Designing a minibinder against an Enterococcus LXG domain-containing protein

The surface covered by the binder was a long, mostly helical face of an Enterococcus LXG domain-containing protein, rich in leucine and isoleucine and dotted with polar side chains. The 90-residue binder laid three helices against it. All structures and effects on binding here came from computational prediction, not measurement.

Target sequence: MGYELKVKTEALMEQKDGLKNGFLSIHNGLVNIEKALTDIESKGYQGMAADSLTELMEVIKSDVIAPTDRYNDLVLSSLNATFETFNQL

Starting binder sequence: DNASESFFELAEKILAAIAEEEDEDNEEEKKVAKKIVKVLKKIVKTNVELFENPKKQKKLIKKLNKLFKEAEKLIAEFAEIEEEEEEEED

Predicted complex (target, then binder):
């Protein structure tokens, strides 16, 4: 492995680690929002605004959080496969 | 994938419904609920932009984290308003 390839591999590992941390932060942020909206639902607040937020929470859970997690996992898996390729001698 | 389209459709229906009830006494609650929906729209839109623009990932993740904090603050504010309304009957 030449010097130039070693530098590219180190840069790719740094990118992978930084992106992994960013995706974890996105997952935690979305889950925290879902939990906050679930707390509103569990307290049984009445009114159009509370009902609307509860309905929106269900759509976020199924249509935003789940696909986001699948997409983020695919991106990290692709980067890891590329990293493993560069690690071969 | 069209997963986020159902979110945007519902969000627009909710904003329109809130606008129809401008004359109700719950002005503060409606204002905060409207802000929550708008921030959630920004979050989903920025998340979609992240998928479409891999070169902007660091910038968009930083923007998302800021929006998450704003949404959590607004949702907590909404819950405080609801609790005050529930306690008036005591």
């Amino acid at each position: 492995m030449g010097y130039e390839l070693k530098v590219k591999t180190e840069a790719l590992m740094e990118q992978k680690d930084g992106l992994k941390n960013g995706f974890l932060s996105i997952h935690n942020g979305l889950v925290n929002i879902e939990k906050a909206l679930t707390d509103i639902e569990s307290k049984g607040y009445q009114g159009m605004a509370a009902d609307s937020l509860t309905e929106l929470m269900e759509v976020i859970k199924s249509d935003v959080i789940a696909p986001t997690d699948r997409y983020n996992d695919l991106v990290l898996s692709s980067l890891n496969a590329t990293f493993e390729t560069f690690n071969q001698l | 994938d069209n997963a986020s389209e159902s979110f945007f459709e519902l969000a627009e229906k909710i904003l329109a419904a809130i606008a129809e009830e401008e004359d109700e006494d719950n002005e503060e609650e409606k204002k905060v609920a409207k802000k929550i929906v708008k921030v959630l729209k920004k979050i989903v839109k920025t998340n979609v932009e992240l998928f479409e623009n891999p070169k902007k990932q660091k910038k968009l993740i930083k923007k998302l984290n800021k929006l998450f904090k704003e949404a959590e603050k607004l949702i907590a504010e909404f819950a405080e308003i609801e609790e005050e309304e529930e306690e008036e009957e005591d």

The first design carried A33L in the binder's second helix, where alanine grazed target Ala49. With A33L in place, the binder was predicted to fall far below the starting design. No reliable complex emerged, perhaps because leucine was too bulky for the space.

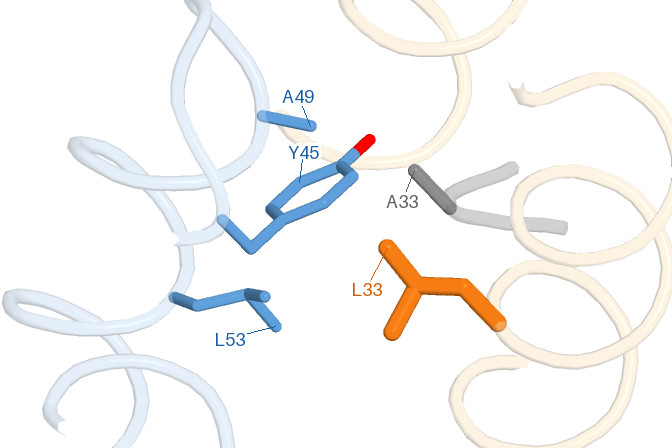
A33L near target Tyr45, Ala49 and Leu53, with the old side chain gray, the new one orange and target residues blue. Each close-up shows one of several predicted models, with close polar atoms joined by dashes; the text counts only contacts that most of the models share.

N47I replaced a second-helix asparagine that hydrogen-bonded to target Thr68. The prediction was a regression from the current lead, still the starting design. Isoleucine met target Ile26 and Val64, but its side chain cannot hydrogen-bond, and the new packing apparently did not compensate.

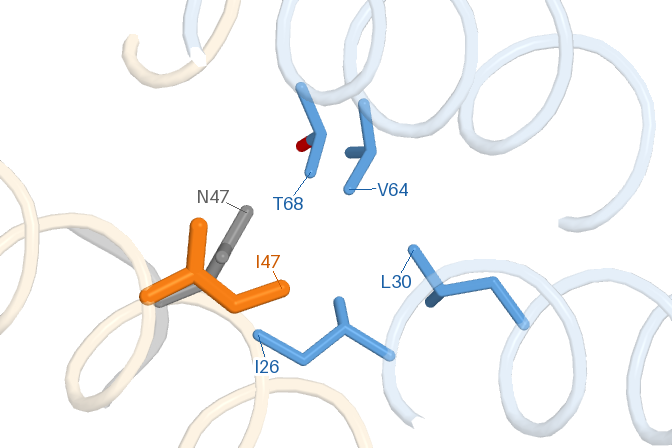
N47I with target Ile26, Leu30, Val64 and Thr68.

L40M changed a second-helix leucine resting against target Ile33 and Ile60. The variant's modelled binding underperformed the current lead. Methionine kept those partners and reached target Leu56, while binder Ile61 lost target Ile26. These contacts offered no clear explanation.

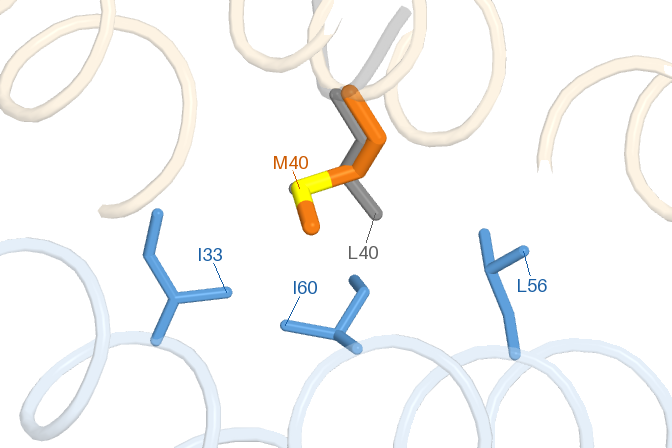
L40M with target Ile33, Leu56 and Ile60.

In the third helix, A79Q replaced an alanine that only brushed target Tyr45. Its predicted affinity exceeded that of the current lead, so it was carried forward. Glutamine hydrogen-bonded to target Asp39 and lay against Ile40 and Tyr45. Its length and polar tip probably suited this mixed patch.

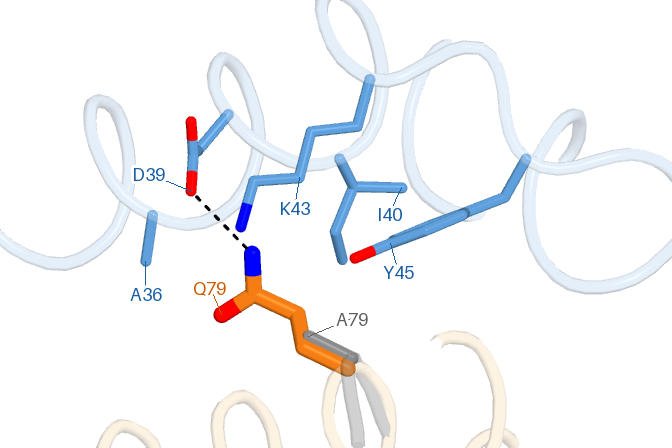
A79Q with target Asp39, Ile40, Lys43 and Tyr45.

The next design paired A3K with F51H. Binder Ala3, in the opening loop, touched target Pro67, while Phe51, in the second helix, met target Thr68 and Tyr71. This variant was expected to bind more weakly than the current lead. Lysine found no stable partner, and histidine kept only Tyr71, without the earlier backbone hydrogen bond. Either change could have been responsible.

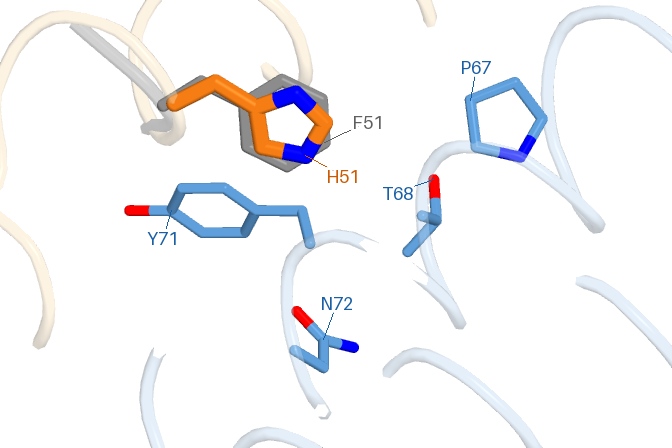
F51H with target Pro67, Thr68, Tyr71 and Asn72.

I43Y and E72M came together. Binder Ile43 skimmed target Leu30 and Ile33, and Glu72 skimmed target Gly29, Asn32 and Ile33. With both in place, the binder was predicted to trail the current lead badly. Tyrosine reached Leu30 and methionine met Asn32, Ile33 and Ala36, but binder Leu40 lost target Ile60, and Phe68 lost target Ile26 and Leu30. The new side chains may have disturbed their neighbors' packing.

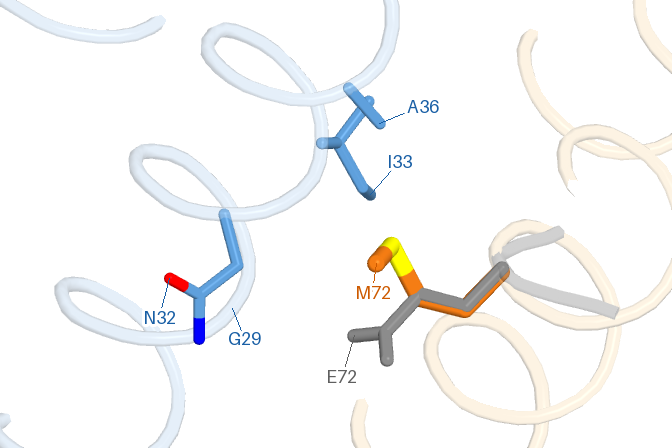
E72M with target Gly29, Asn32, Ile33 and Ala36.

F78V changed a third-helix phenylalanine nestled among target Ile40, Ala49, Ala50 and Leu53. The computed result was a large regression from the current lead. The binder had no dependable placement, plausibly because valine was too short to fill this hydrophobic hollow.

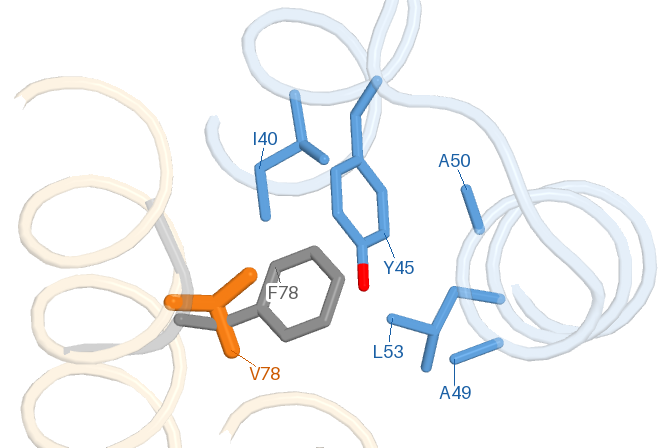
F78V with target Ile40, Ala49, Ala50 and Leu53.

Another design combined E29W, where second-helix glutamate touched target Ala49, with I75Q, where third-helix isoleucine covered target Ala36 and Leu37. Its predicted binding fell far short of the current lead, and its docking was uncertain. Tryptophan's bulk, glutamine's polarity on a hydrophobic patch, or both could have been the cause.

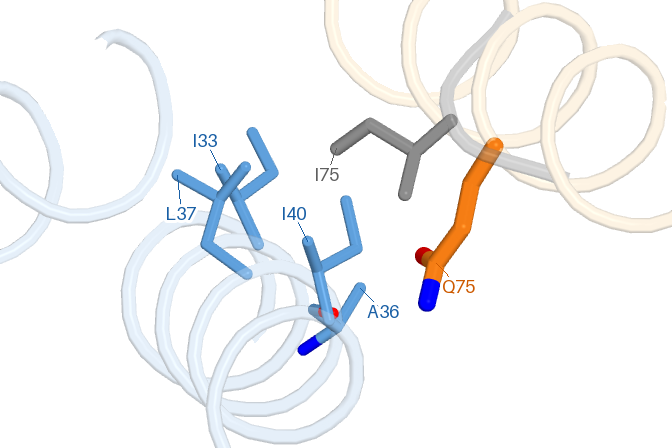
I75Q, overlaid on the earlier design's pose, with target Ile33, Ala36, Leu37 and Ile40.

A33R returned to the binder alanine beside target Ala49. Its predicted affinity trailed that of the current lead by a wide margin. Again no credible complex formed. Leucine and arginine differ chemically yet fared alike, suggesting that size was the problem.

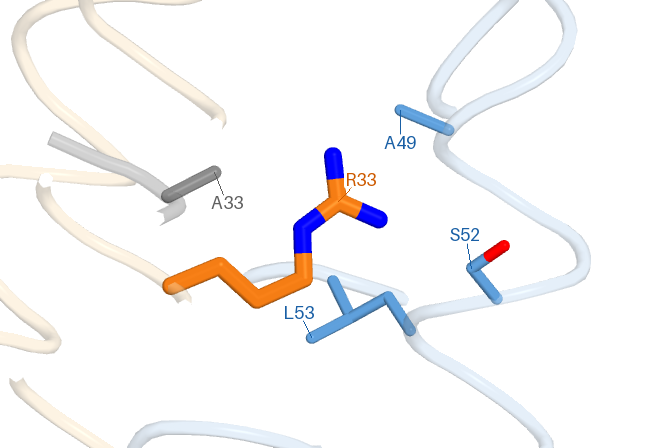
A33R with target Ala49, Ser52 and Leu53.

L40Q revisited the binder leucine against target Ile33 and Ile60. This variant was expected to bind far more weakly than the current lead. Its position on the target was unresolved, probably because burying a polar amide among hydrocarbon side chains is costly.

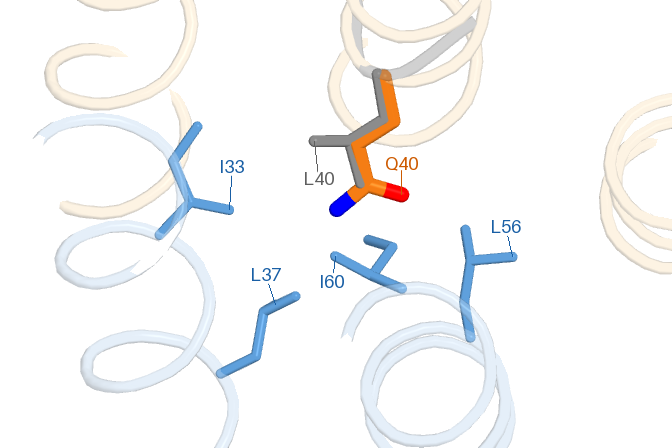
L40Q, overlaid on the earlier design's pose, with target Ile33, Leu37, Leu56 and Ile60.

In the first helix, S4Y replaced a serine that scarcely reached target Asp63. With S4Y in place, the binder was predicted to outbind the current lead and took its place. Tyrosine spread across target Val64, Pro67 and Tyr71 and hydrogen-bonded to Thr68. The ring likely helped by covering surface that serine could not reach.

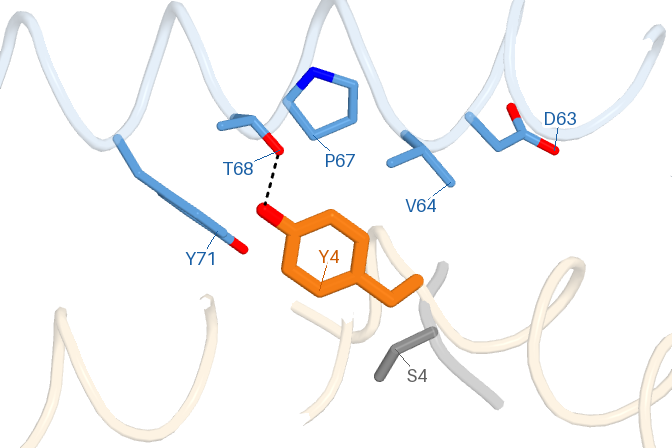
S4Y with target Asp63, Val64, Pro67, Thr68 and Tyr71.

A3E and Y4F followed. Binder Ala3 now touched target Pro67 and Tyr71, beside the contacts just described for Tyr4. The prediction was essentially no change, and the current lead stayed. Glutamate kept Pro67 and formed a salt bridge with target Arg70, while phenylalanine kept Val64 and Pro67 but lost Tyr71 and the Thr68 hydrogen bond. Either the hydroxyl mattered little or the salt bridge offset its loss.

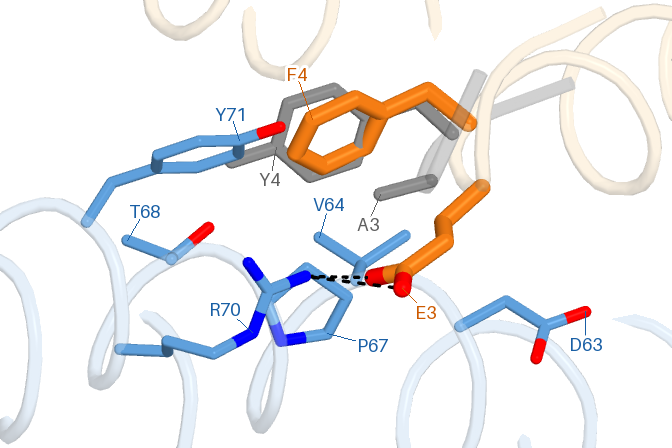
A3E and Y4F with target Val64, Pro67, Thr68, Arg70 and Tyr71.

F51Q was paired with E82M. Binder Phe51 by now rested only on target Tyr71, and third-helix Glu82 on target Tyr45. The variant's modelled binding outperformed the current lead, and both substitutions were kept. Gln51 retained Tyr71 and made a backbone hydrogen bond with it, while Met82 stayed against Tyr45. Uncharged methionine may suit an aromatic ring better than glutamate does, but neither substitution could be credited alone.

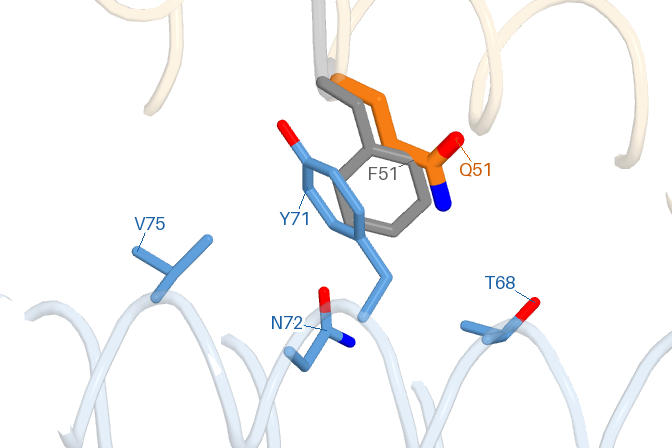
F51Q with target Thr68, Tyr71, Asn72 and Val75.

Q79A and E83D both shortened third-helix side chains. Binder Gln79 now contacted only target Ile40, while Glu83 formed a salt bridge with target Lys43 and both touched and hydrogen-bonded to Tyr45. Predicted affinity about equaled that of the current lead, which was retained. Alanine made only glancing contact, and aspartate held Tyr45 but lost Lys43. New packing elsewhere, including binder Ile75 against target Ile40, may have compensated.

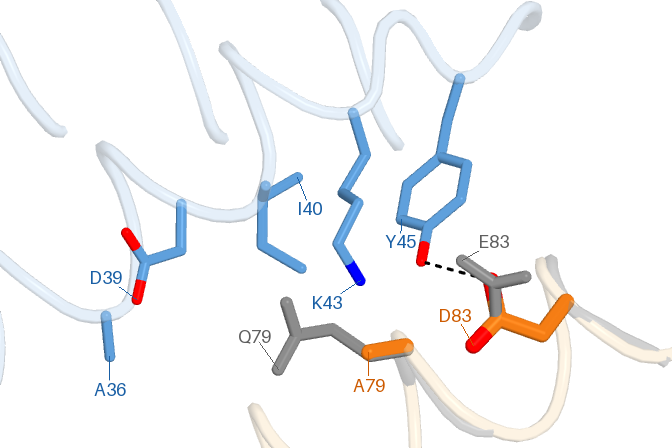
Q79A and E83D with target Asp39, Ile40, Lys43 and Tyr45.

L40M was tried again in this altered background, where binder Leu40 still met target Ile33 and Ile60. It was expected to bind about as tightly as the current lead and was not adopted. Methionine kept both partners. Its earlier penalty apparently depended on context, though the contacts did not show how.

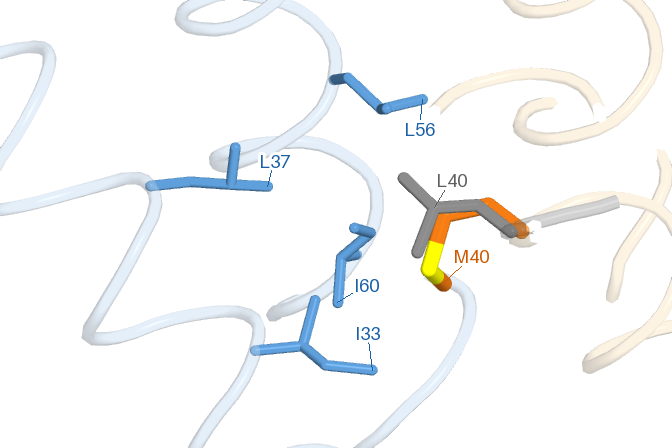
L40M with target Ile33, Leu37, Leu56 and Ile60.

V37P and A71S altered a second-helix valine against target Leu56 and a third-helix alanine against target Ile33. With both in place, the binder was predicted to underperform the current lead severely. No trustworthy arrangement emerged. Proline tends to break helices and serine added polarity at a hydrophobic contact, so either could have contributed.

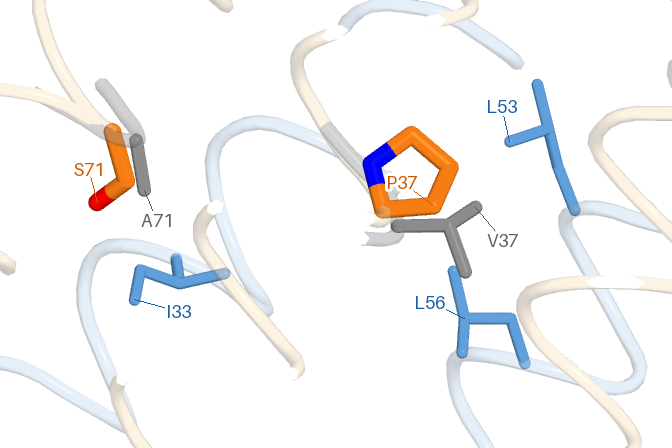
V37P and A71S with target Ile33, Leu53 and Leu56.

L40V shortened the binder leucine against target Ile33 and Ile60. The prediction was little change, and the current lead remained. Valine kept Ile60 but lost Ile33. Taken with methionine and glutamine, this suggested that hydrophobic character mattered more here than exact shape.

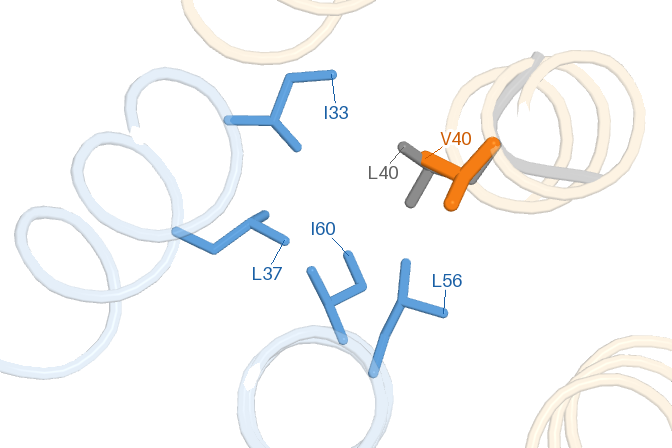
L40V with target Ile33, Leu37, Leu56 and Ile60.

The best design overall carried S4Y, F51Q, A79Q and E82M. It had a confidently modelled interface and was predicted to bind far better than the starting design.

Final binder sequence: DNAYESFFELAEKILAAIAEEEDEDNEEEKKVAKKIVKVLKKIVKTNVELQENPKKQKKLIKKLNKLFKEAEKLIAEFQEIMEEEEEEED

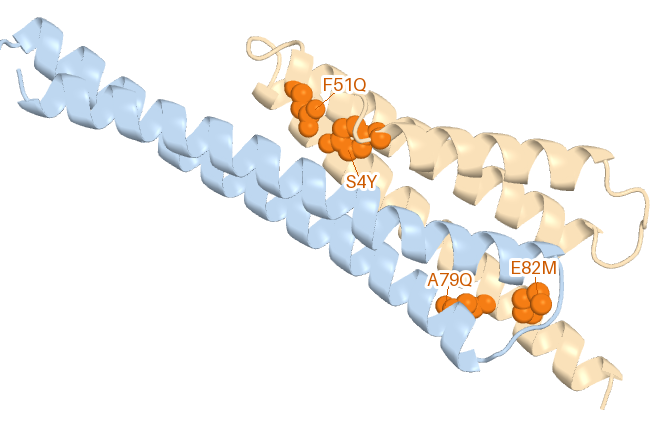
The final complex, with the target pale blue, the binder pale orange and side chains that differ from the start as orange spheres.

For this target, the predictions favored a hydrophobic center. Binder Phe7, Leu10, Ile14 and Val37 gathered around target Leu56, while Leu40, Phe68, Ala71 and Ile75 covered the stretch around target Ile33. Binder position 78 appeared to need a large hydrophobic side chain, position 40 a nonpolar one, position 33 a small one, and position 47 a hydrogen-bond partner for target Thr68.

Toward the ends of the interface, the predictions favored an aromatic ring at binder position 4, near target Val64, and the pairing of Gln51 and Met82 against target Tyr71 and Tyr45. Glutamine at binder position 79 helped when introduced, though it later seemed dispensable alongside E83D. The predictions argued against crowding position 33, shrinking Phe78 or burying polar groups in the center and, less directly, against proline within a contact helix.